# Nanobody variants against a Nocardia recombinase domain

The target is a resolvase/invertase-type recombinase catalytic domain-containing protein from Nocardia.

Target sequence: MAEIALGYIRLDQSGSDHAGEERAIRALAERRGYREPEVLVVDRDALMPTLLLVQTIRRVGASVVIAPTREHIWTARRGLTEEVTVIVVAPEQVWERGHRWAPFGSSESGVGS

Starting nanobody, numbered sequentially rather than by an antibody scheme: AVQLQASGGGFVQPGGSLRLSCAASGFTFSSYFMGWFRQAPGKEREFVSYIYTNGGITYYADSVKGRFTISRDNSKNTVYLQMNSLRAEDTATYYCAKAPLGITSSTREFYDYWGQGTQVTVSS

Predicted structure:
Amino acid sequence: MAEIALGYIRLDQSGSDHAGEERAIRALAERRGYREPEVLVVDRDALMPTLLLVQTIRRVGASVVIAPTREHIWTARRGLTEEVTVIVVAPEQVWERGHRWAPFGSSESGVGS
Amino acid sequence: AVQLQASGGGFVQPGGSLRLSCAASGFTFSSYFMGWFRQAPGKEREFVSYIYTNGGITYYADSVKGRFTISRDNSKNTVYLQMNSLRAEDTATYYCAKAPLGITSSTREFYDYWGQGTQVTVSS
């Protein structure tokens, strides 16, 4: 399997088990047949983390972003799904590239039904 | 000016151990993620390990996991790499690197400053 995944962790959205989050991302990538993903880790001090993430996606040629939970990608979800499929590990959910999100201010959470 | 001084390399037999040190200056060390990379002759520089700012969380390349331990002492502005059970394939120049504020990765392109490196040679 030649598809490239990129892991993404926002430390301000992590609980106490940051190492477990990296392991979970890699385990999901292995189960789905992606190449061993690089994992980008940012904390609250990172400047413009959504832009950094999109730039990284394009530079490495990723088609999938994997994050521990939806909180890690929620503010970036619209920009991400214009570029890639987004997968979160817990609970496992997938938003495919091109996913149509509800308008801002809506309570809809997307496809995960 | 950012400076990273790696040291502690040398010649060692297979199965042996070495401890590398990287002394840092010119920035607020405790605020930055740090990493170790290595480069064998004729090969691309490859990821070895990185460590979070507080030292509590570490990540390793599969090829060194269980044998190498990264650590840091923020009071001494120093990051370390303890290398145990060394193998011939660990022979390389080892580099410490500083990531930009708030960012780390196993990708060498994210690191903005690099030390000069220290040579590790494992010969049978």

Nothing here rests on measurement; every structure and every effect on binding is a prediction.

## Contacts across the CDRs

The first mutant carries p.Phe33Leu in CDR1, where the phenyl ring lies against target Leu11 and Asp43. The swap is predicted to destabilize the complex, so the starting sequence remains the working design. No reliable binding pose emerges, but leucine may cover this patch less well than a flat ring.

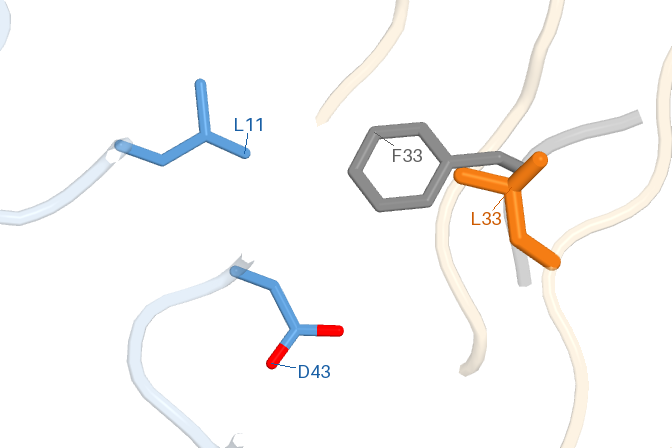
The p.Phe33Leu swap beside target Leu11 and Asp43, with the old side chain gray, the new one orange and target residues blue. The close-ups each come from a single predicted structure, whose polar contacts are dashed; the text counts only contacts that most of the models share.

In CDR3, p.Gly102Asn replaces a glycine whose backbone hydrogen-bonds to that of target Asp43. A less stable complex is predicted, and glycine stays. The mutant cannot be placed with confidence; a side chain may be hard to accommodate where the two backbones meet.

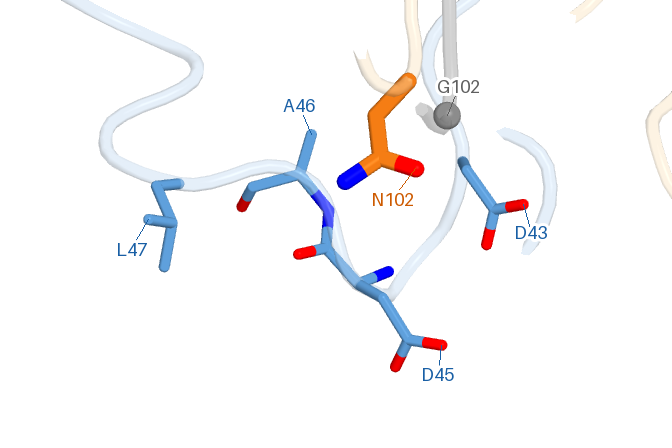
The p.Gly102Asn swap with target Asp43, Asp45, Ala46 and Leu47.

The CDR2 swap p.Tyr50Ala removes a tyrosine that hydrogen-bonds to target Glu22. It is predicted to destabilize the complex and is dropped. Although the resulting pose is uncertain, a methyl group cannot supply that hydrogen bond, which plausibly explains the loss.

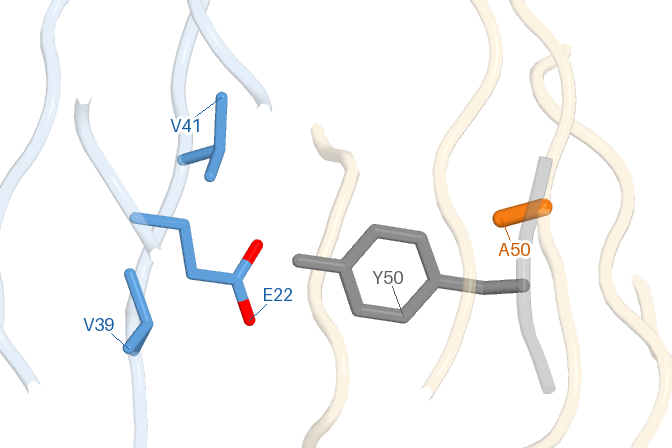
The p.Tyr50Ala swap with target Glu22, Val39 and Val41.

With p.Glu109Arg, a CDR3 residue that forms a salt bridge with target Arg59 reverses its charge. The swap is predicted to stabilize the complex greatly, and this mutant becomes the working design. Arg109 forms a salt bridge with target Glu38 and rests against both Glu38 and Val60. Pairing with the acid and covering the valine apparently outweigh the repulsion from nearby target Arg59.

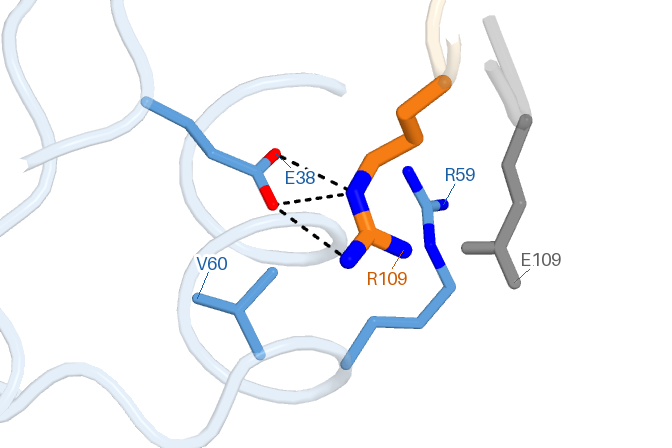
The p.Glu109Arg swap with target Glu38, Arg59 and Val60.

The next mutant combines p.Tyr52Ser in CDR2 with p.Thr104Val in CDR3. Tyr52 touches target Leu11 and His18, while Thr104 lies against target Val41 and hydrogen-bonds to it backbone to backbone. Predicted stability is about the same, and neither swap is kept. Ser52 makes no lasting contact, whereas Val104 preserves those of threonine. Binder Ile57 gains target Leu11 and binder Phe33 loses target Asp43, so gains and losses may cancel.

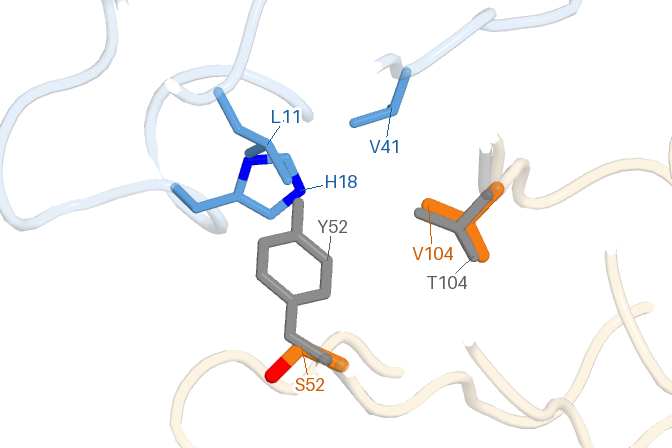
The p.Tyr52Ser and p.Thr104Val swaps with target Leu11, His18 and Val41.

## CDR3 around target Glu38 and Leu40

The swaps p.Thr107Arg and p.Phe110Tyr come together, replacing a threonine that touches target Glu38 and a ring seated on target Leu40 and Thr56. They leave predicted stability essentially unchanged and are not adopted. Arg107 forms a salt bridge with target Glu38 and a hydrogen bond to the backbone of target Glu36. Tyr110 keeps the ring's contacts and also hydrogen-bonds to Glu38. Because binder Arg109 already pairs with this acid, further polar partners may only repay the cost of shedding their water.

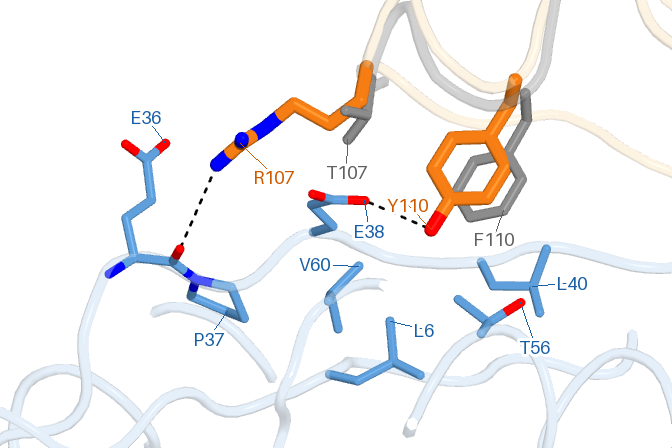
The p.Thr107Arg and p.Phe110Tyr swaps with target residues including Glu36, Glu38, Leu40 and Thr56.

Alone, p.Thr107Met puts a long nonpolar side chain where threonine meets target Glu38. This is predicted to destabilize the complex, and the working design is unchanged. Met107 spreads over target Leu6, Glu38, Leu40 and Thr56. However, binder Arg109 loses its salt bridge to Glu38, and binder Ser106 its hydrogen bond to target Arg26. The added packing seems worth less than the polar contacts it displaces.

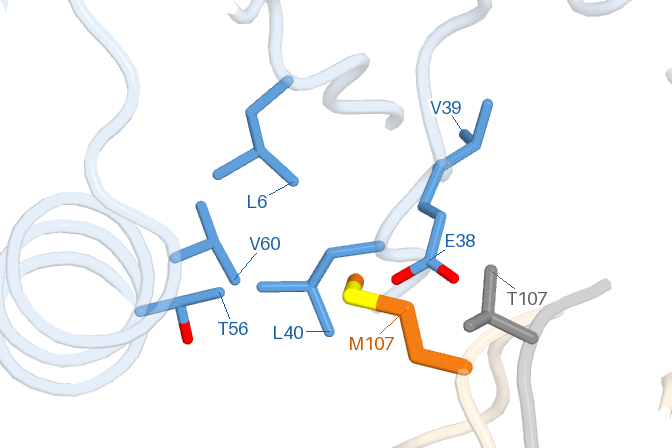
The p.Thr107Met swap with target residues including Leu6, Glu38, Leu40 and Thr56.

## CDR3 along the target strand and its flanking loops

The swap p.Leu101Lys changes a residue that leans on target Asp45. It is predicted to stabilize the complex and joins Arg109 in the working design. Lys101 touches the same aspartate without a modelled salt bridge, so the contacts alone do not explain the gain. A positive charge may simply suit the acidic loop bearing target Asp43 and Asp45.

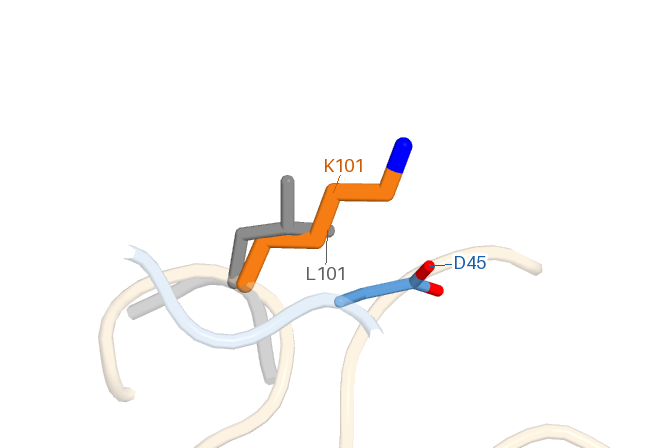
The p.Leu101Lys swap beside target Asp45.

In p.Gly102His, a ring is added to the residue whose backbone pairs with target Asp43. The prediction is a strongly destabilized complex, and glycine is retained. His102 keeps the backbone bond, adds a hydrogen bond to Asp43 and presses against target Asp43, Asp45 and Ala46. Meanwhile binder Lys101 leaves Asp45, and binder Ile103 shifts from target Leu52 to Val42. The histidine probably makes room for itself at its neighbors' expense.

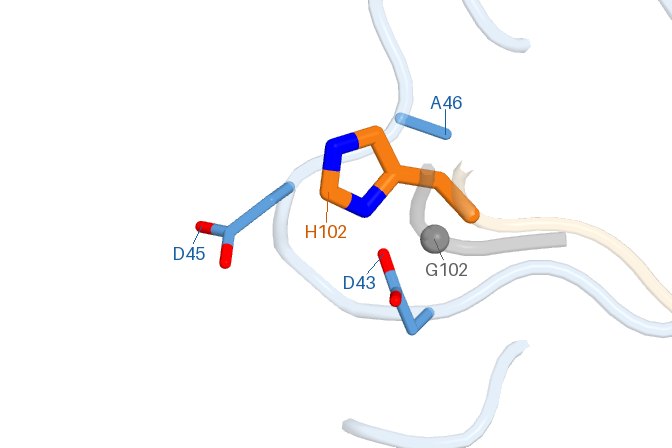
The p.Gly102His swap with target Asp43, Asp45 and Ala46.

The isomeric swap p.Ile103Leu alters the side chain that sits on Leu52 in a target helix. It is predicted to destabilize the complex and is set aside. Leu103 only grazes target Leu40, Val41, Val42 and Leu52, suggesting that this hydrophobic site is sensitive to where the side chain branches.

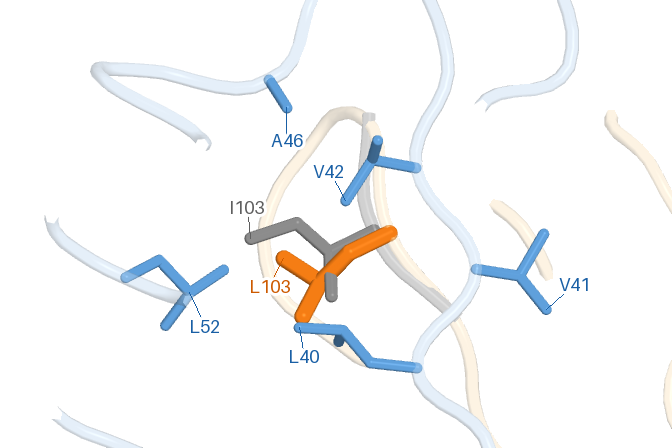
The p.Ile103Leu swap with target Leu40, Val41, Val42, Ala46 and Leu52.

Next, p.Arg109Gln neutralizes the residue that pairs with target Glu38 and covers target Val60. A large loss of stability is predicted, so arginine stays. Gln109 merely brushes target Arg59, and probably lacks both the charge and the reach that the site favors.

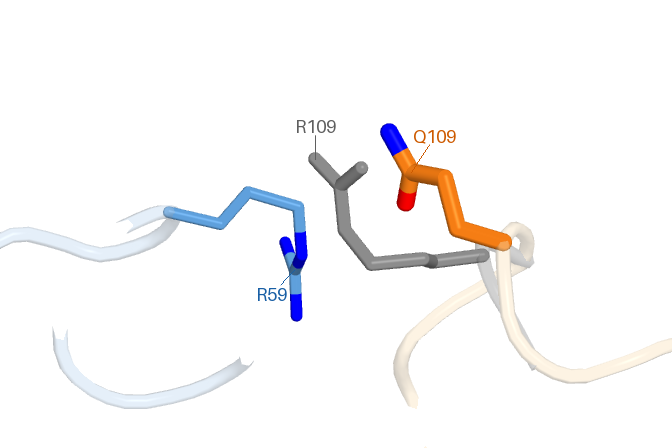
The p.Arg109Gln swap near target Arg59, with the old binder laid onto the new pose.

On its own, p.Thr104Val exchanges a hydroxyl for a methyl group opposite target Val41. It is predicted to destabilize the complex markedly and is not kept. Both the backbone hydrogen bond and the packing on Val41 persist, leaving the loss unexplained by contacts. The earlier neutral mutant also carried Ser52 and still had Leu101, so the effect may depend on context.

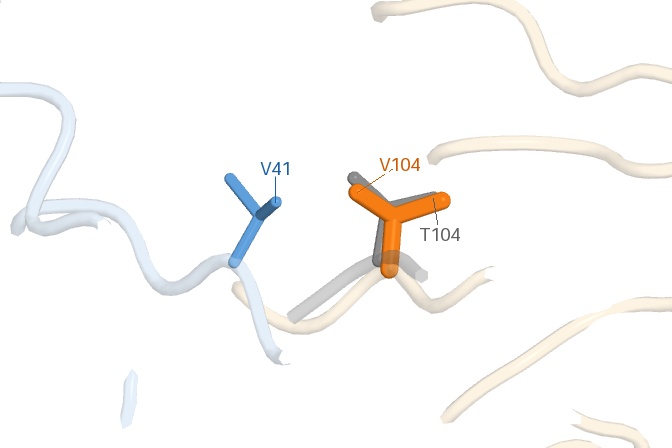
The p.Thr104Val swap beside target Val41.

A double mutant, p.Gly102His with p.Thr104Ser, alters the residues that pair with the backbone of target Asp43 and Val41. The complex is predicted to be much less stable, and both swaps are discarded. No dependable pose is obtained. Histidine alone is already strongly unfavorable, so serine's share cannot be judged.

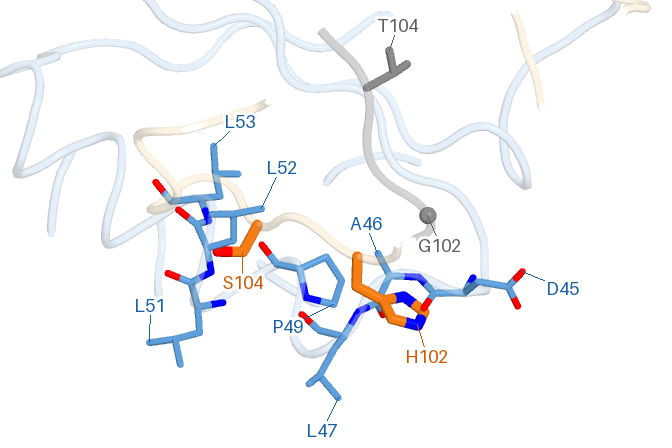
The p.Gly102His and p.Thr104Ser mutant laid onto the earlier design's pose, with target residues including Asp45, Ala46, Leu47 and Leu52.

With p.Thr104Trp, an indole replaces the small side chain lying on target Val41. This is predicted to destabilize the complex severely, and threonine remains. The binding geometry is unresolved, but such bulk could keep CDR3 from lying along the target strand.

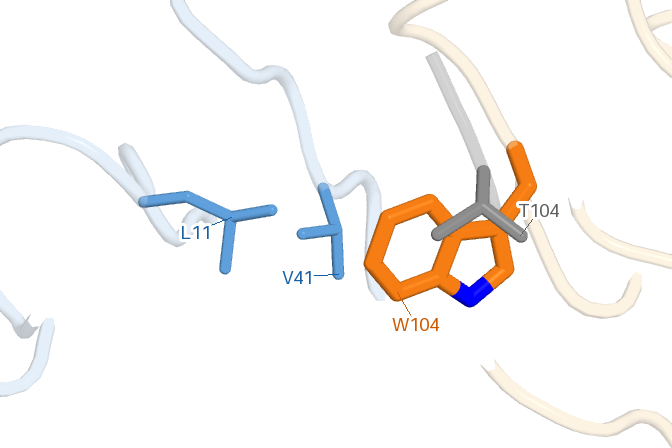
The p.Thr104Trp swap with target Leu11 and Val41.

The swap p.Lys101Tyr trades the lysine on target Asp45 for an uncharged aromatic residue. Predicted stability falls sharply, and the working design keeps lysine. Tyr101 leaves Asp45 and hydrogen-bonds to the backbone of target Leu47. New contacts also appear elsewhere, including binder Ile103 with target Leu40 and binder Phe110 with target Val60. They apparently do not make up for losing a positive charge beside the acidic loop.

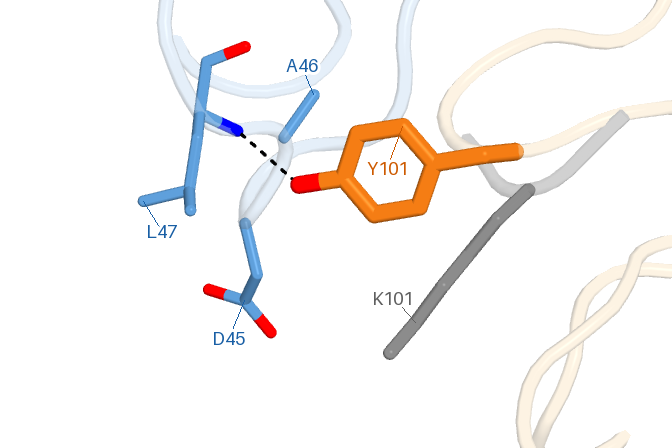
The p.Lys101Tyr swap with target Asp45, Ala46 and Leu47, the old binder laid onto the new pose.

Another mutant pairs p.Thr104Ile, facing target Val41, with p.Arg109Glu, facing target Glu38 and Val60. Together they are predicted to destabilize the complex greatly, and neither is carried forward. Ile104 keeps threonine's contacts, but Glu109 scarcely reaches target Arg59. Binder Tyr50 also loses a hydrogen bond to target His18, and binder Tyr59 its contact with target Ala19. The missing Glu38 salt bridge is a likely contributor, though the swaps are not separated here.

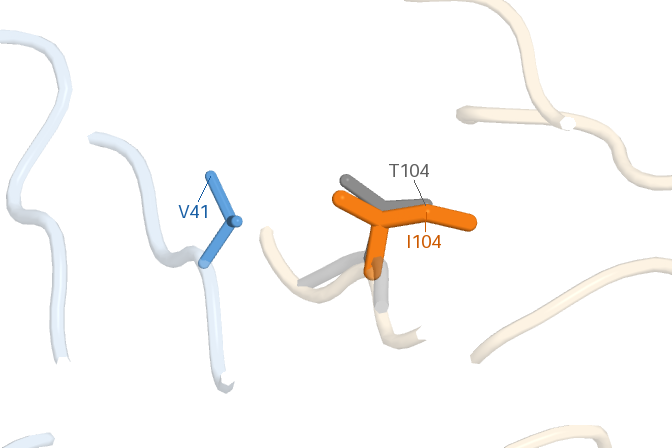
The p.Thr104Ile swap beside target Val41.

In p.Arg109Ser, a short polar side chain replaces the arginine spanning target Glu38 and Val60. Strong destabilization is predicted, and arginine is retained. Ser109 still hydrogen-bonds to Glu38, which suggests that a neutral bond is no substitute for the salt bridge and the packing on Val60.

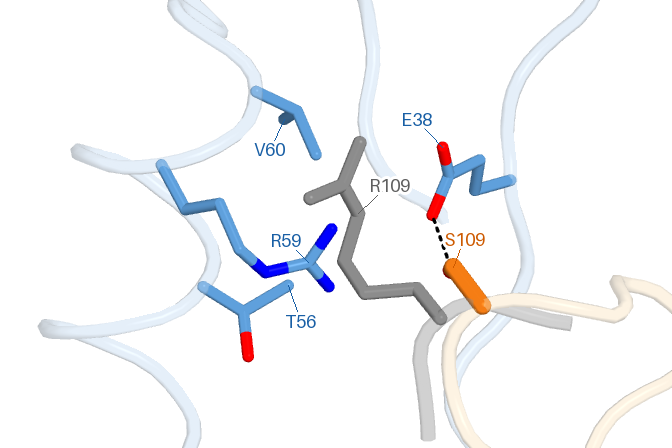
The p.Arg109Ser swap with target Glu38, Thr56, Arg59 and Val60.

## CDR2 and the middle of CDR3

The swaps p.Tyr52Asn and p.Thr107His are made together. In the working design, Tyr52 touches target Leu11, and Thr107 both touches and hydrogen-bonds to target Glu38. The pair is predicted to stabilize the complex, and both enter the working design. Asn52 has no persistent target contact, His107 keeps threonine's interactions with Glu38, and binder Tyr59 loses its hydrogen bond to target Arg26. These contacts do not account for the gain, and neither swap can be credited alone.

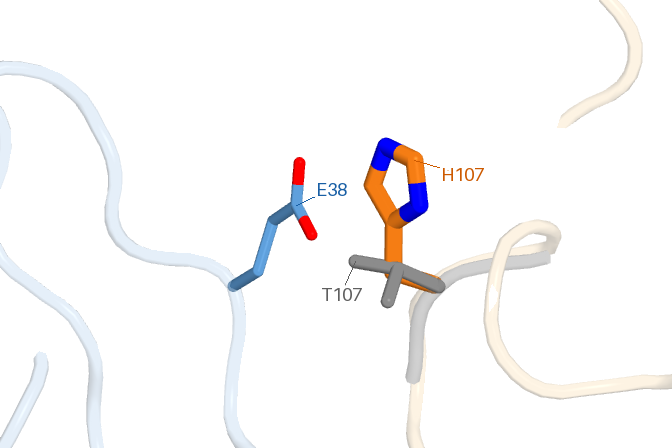
The p.Thr107His swap beside target Glu38.

A mutant with p.Gly102Ala and p.Ser105Gly changes residues that hydrogen-bond to the target backbone at Asp43 and Val39, respectively. It is predicted to destabilize the complex strongly and is not adopted. Ala102 keeps its backbone bond and touches target Ala46, but binder Lys101 loses target Asp45, as it does with histidine at 102. Gly105 hardly meets Val39, whose backbone now pairs with binder Ser106. Crowding at 102, added flexibility at 105, or both may be responsible.

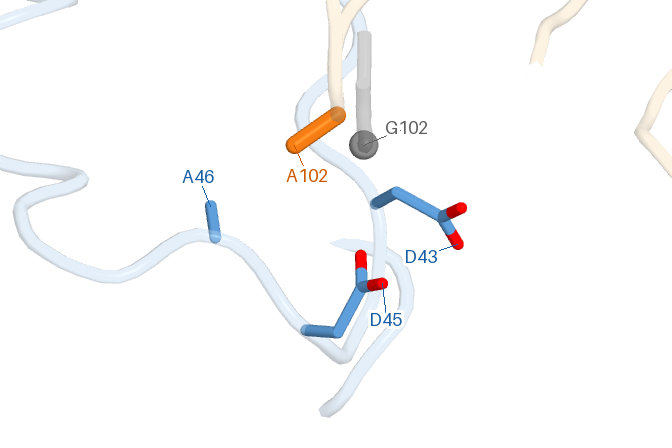
The p.Gly102Ala swap with target Asp43, Asp45 and Ala46.

## The interface as a whole

The best design of the series carries p.Tyr52Asn, p.Leu101Lys, p.Thr107His and p.Glu109Arg. Its interface is modelled with confidence, and its complex is predicted to be far more stable than that of the starting nanobody.

Final sequence: AVQLQASGGGFVQPGGSLRLSCAASGFTFSSYFMGWFRQAPGKEREFVSYINTNGGITYYADSVKGRFTISRDNSKNTVYLQMNSLRAEDTATYYCAKAPKGITSSHRRFYDYWGQGTQVTVSS

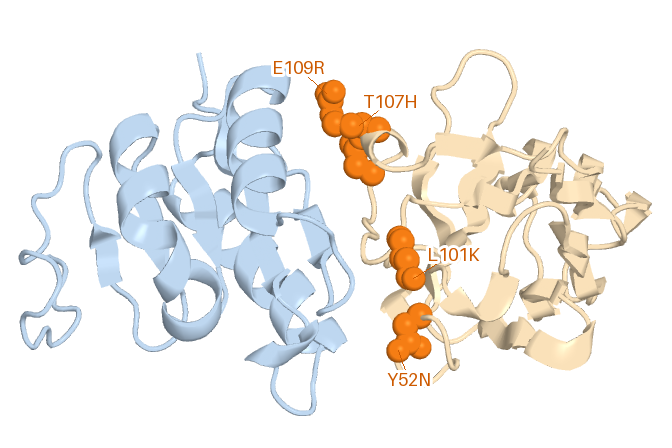
The whole final complex, with the target pale blue, the binder pale orange and side chains that differ from the start as orange spheres.

The predictions favor a CDR3 that runs along the target from Val39 to Asp43, held to its backbone by binder Gly102, Thr104 and Ser105. Positive side chains suit the acids at either end: lysine at 101 by target Asp45, and arginine at 109 by target Glu38 and Val60. Binder Ile103 and Phe110 supply hydrophobic packing on target Leu52 and Leu40, and position 107 does better with a polar partner for Glu38 than with methionine.

Outside CDR3, the predictions favor an aromatic ring at 33 against target Leu11 and tyrosine at 50 for target His18 and Glu22, with binder Ile57 and Tyr59 packing alongside. The ring at 52 appears dispensable, although it is only ever removed together with another swap.

The predictions argue against adding a side chain at 102, changing the branching at 103, placing nonpolar or bulky residues at 104, and removing the positive charge at 101 or 109. Extra contacts are not expected to help when they displace these interactions.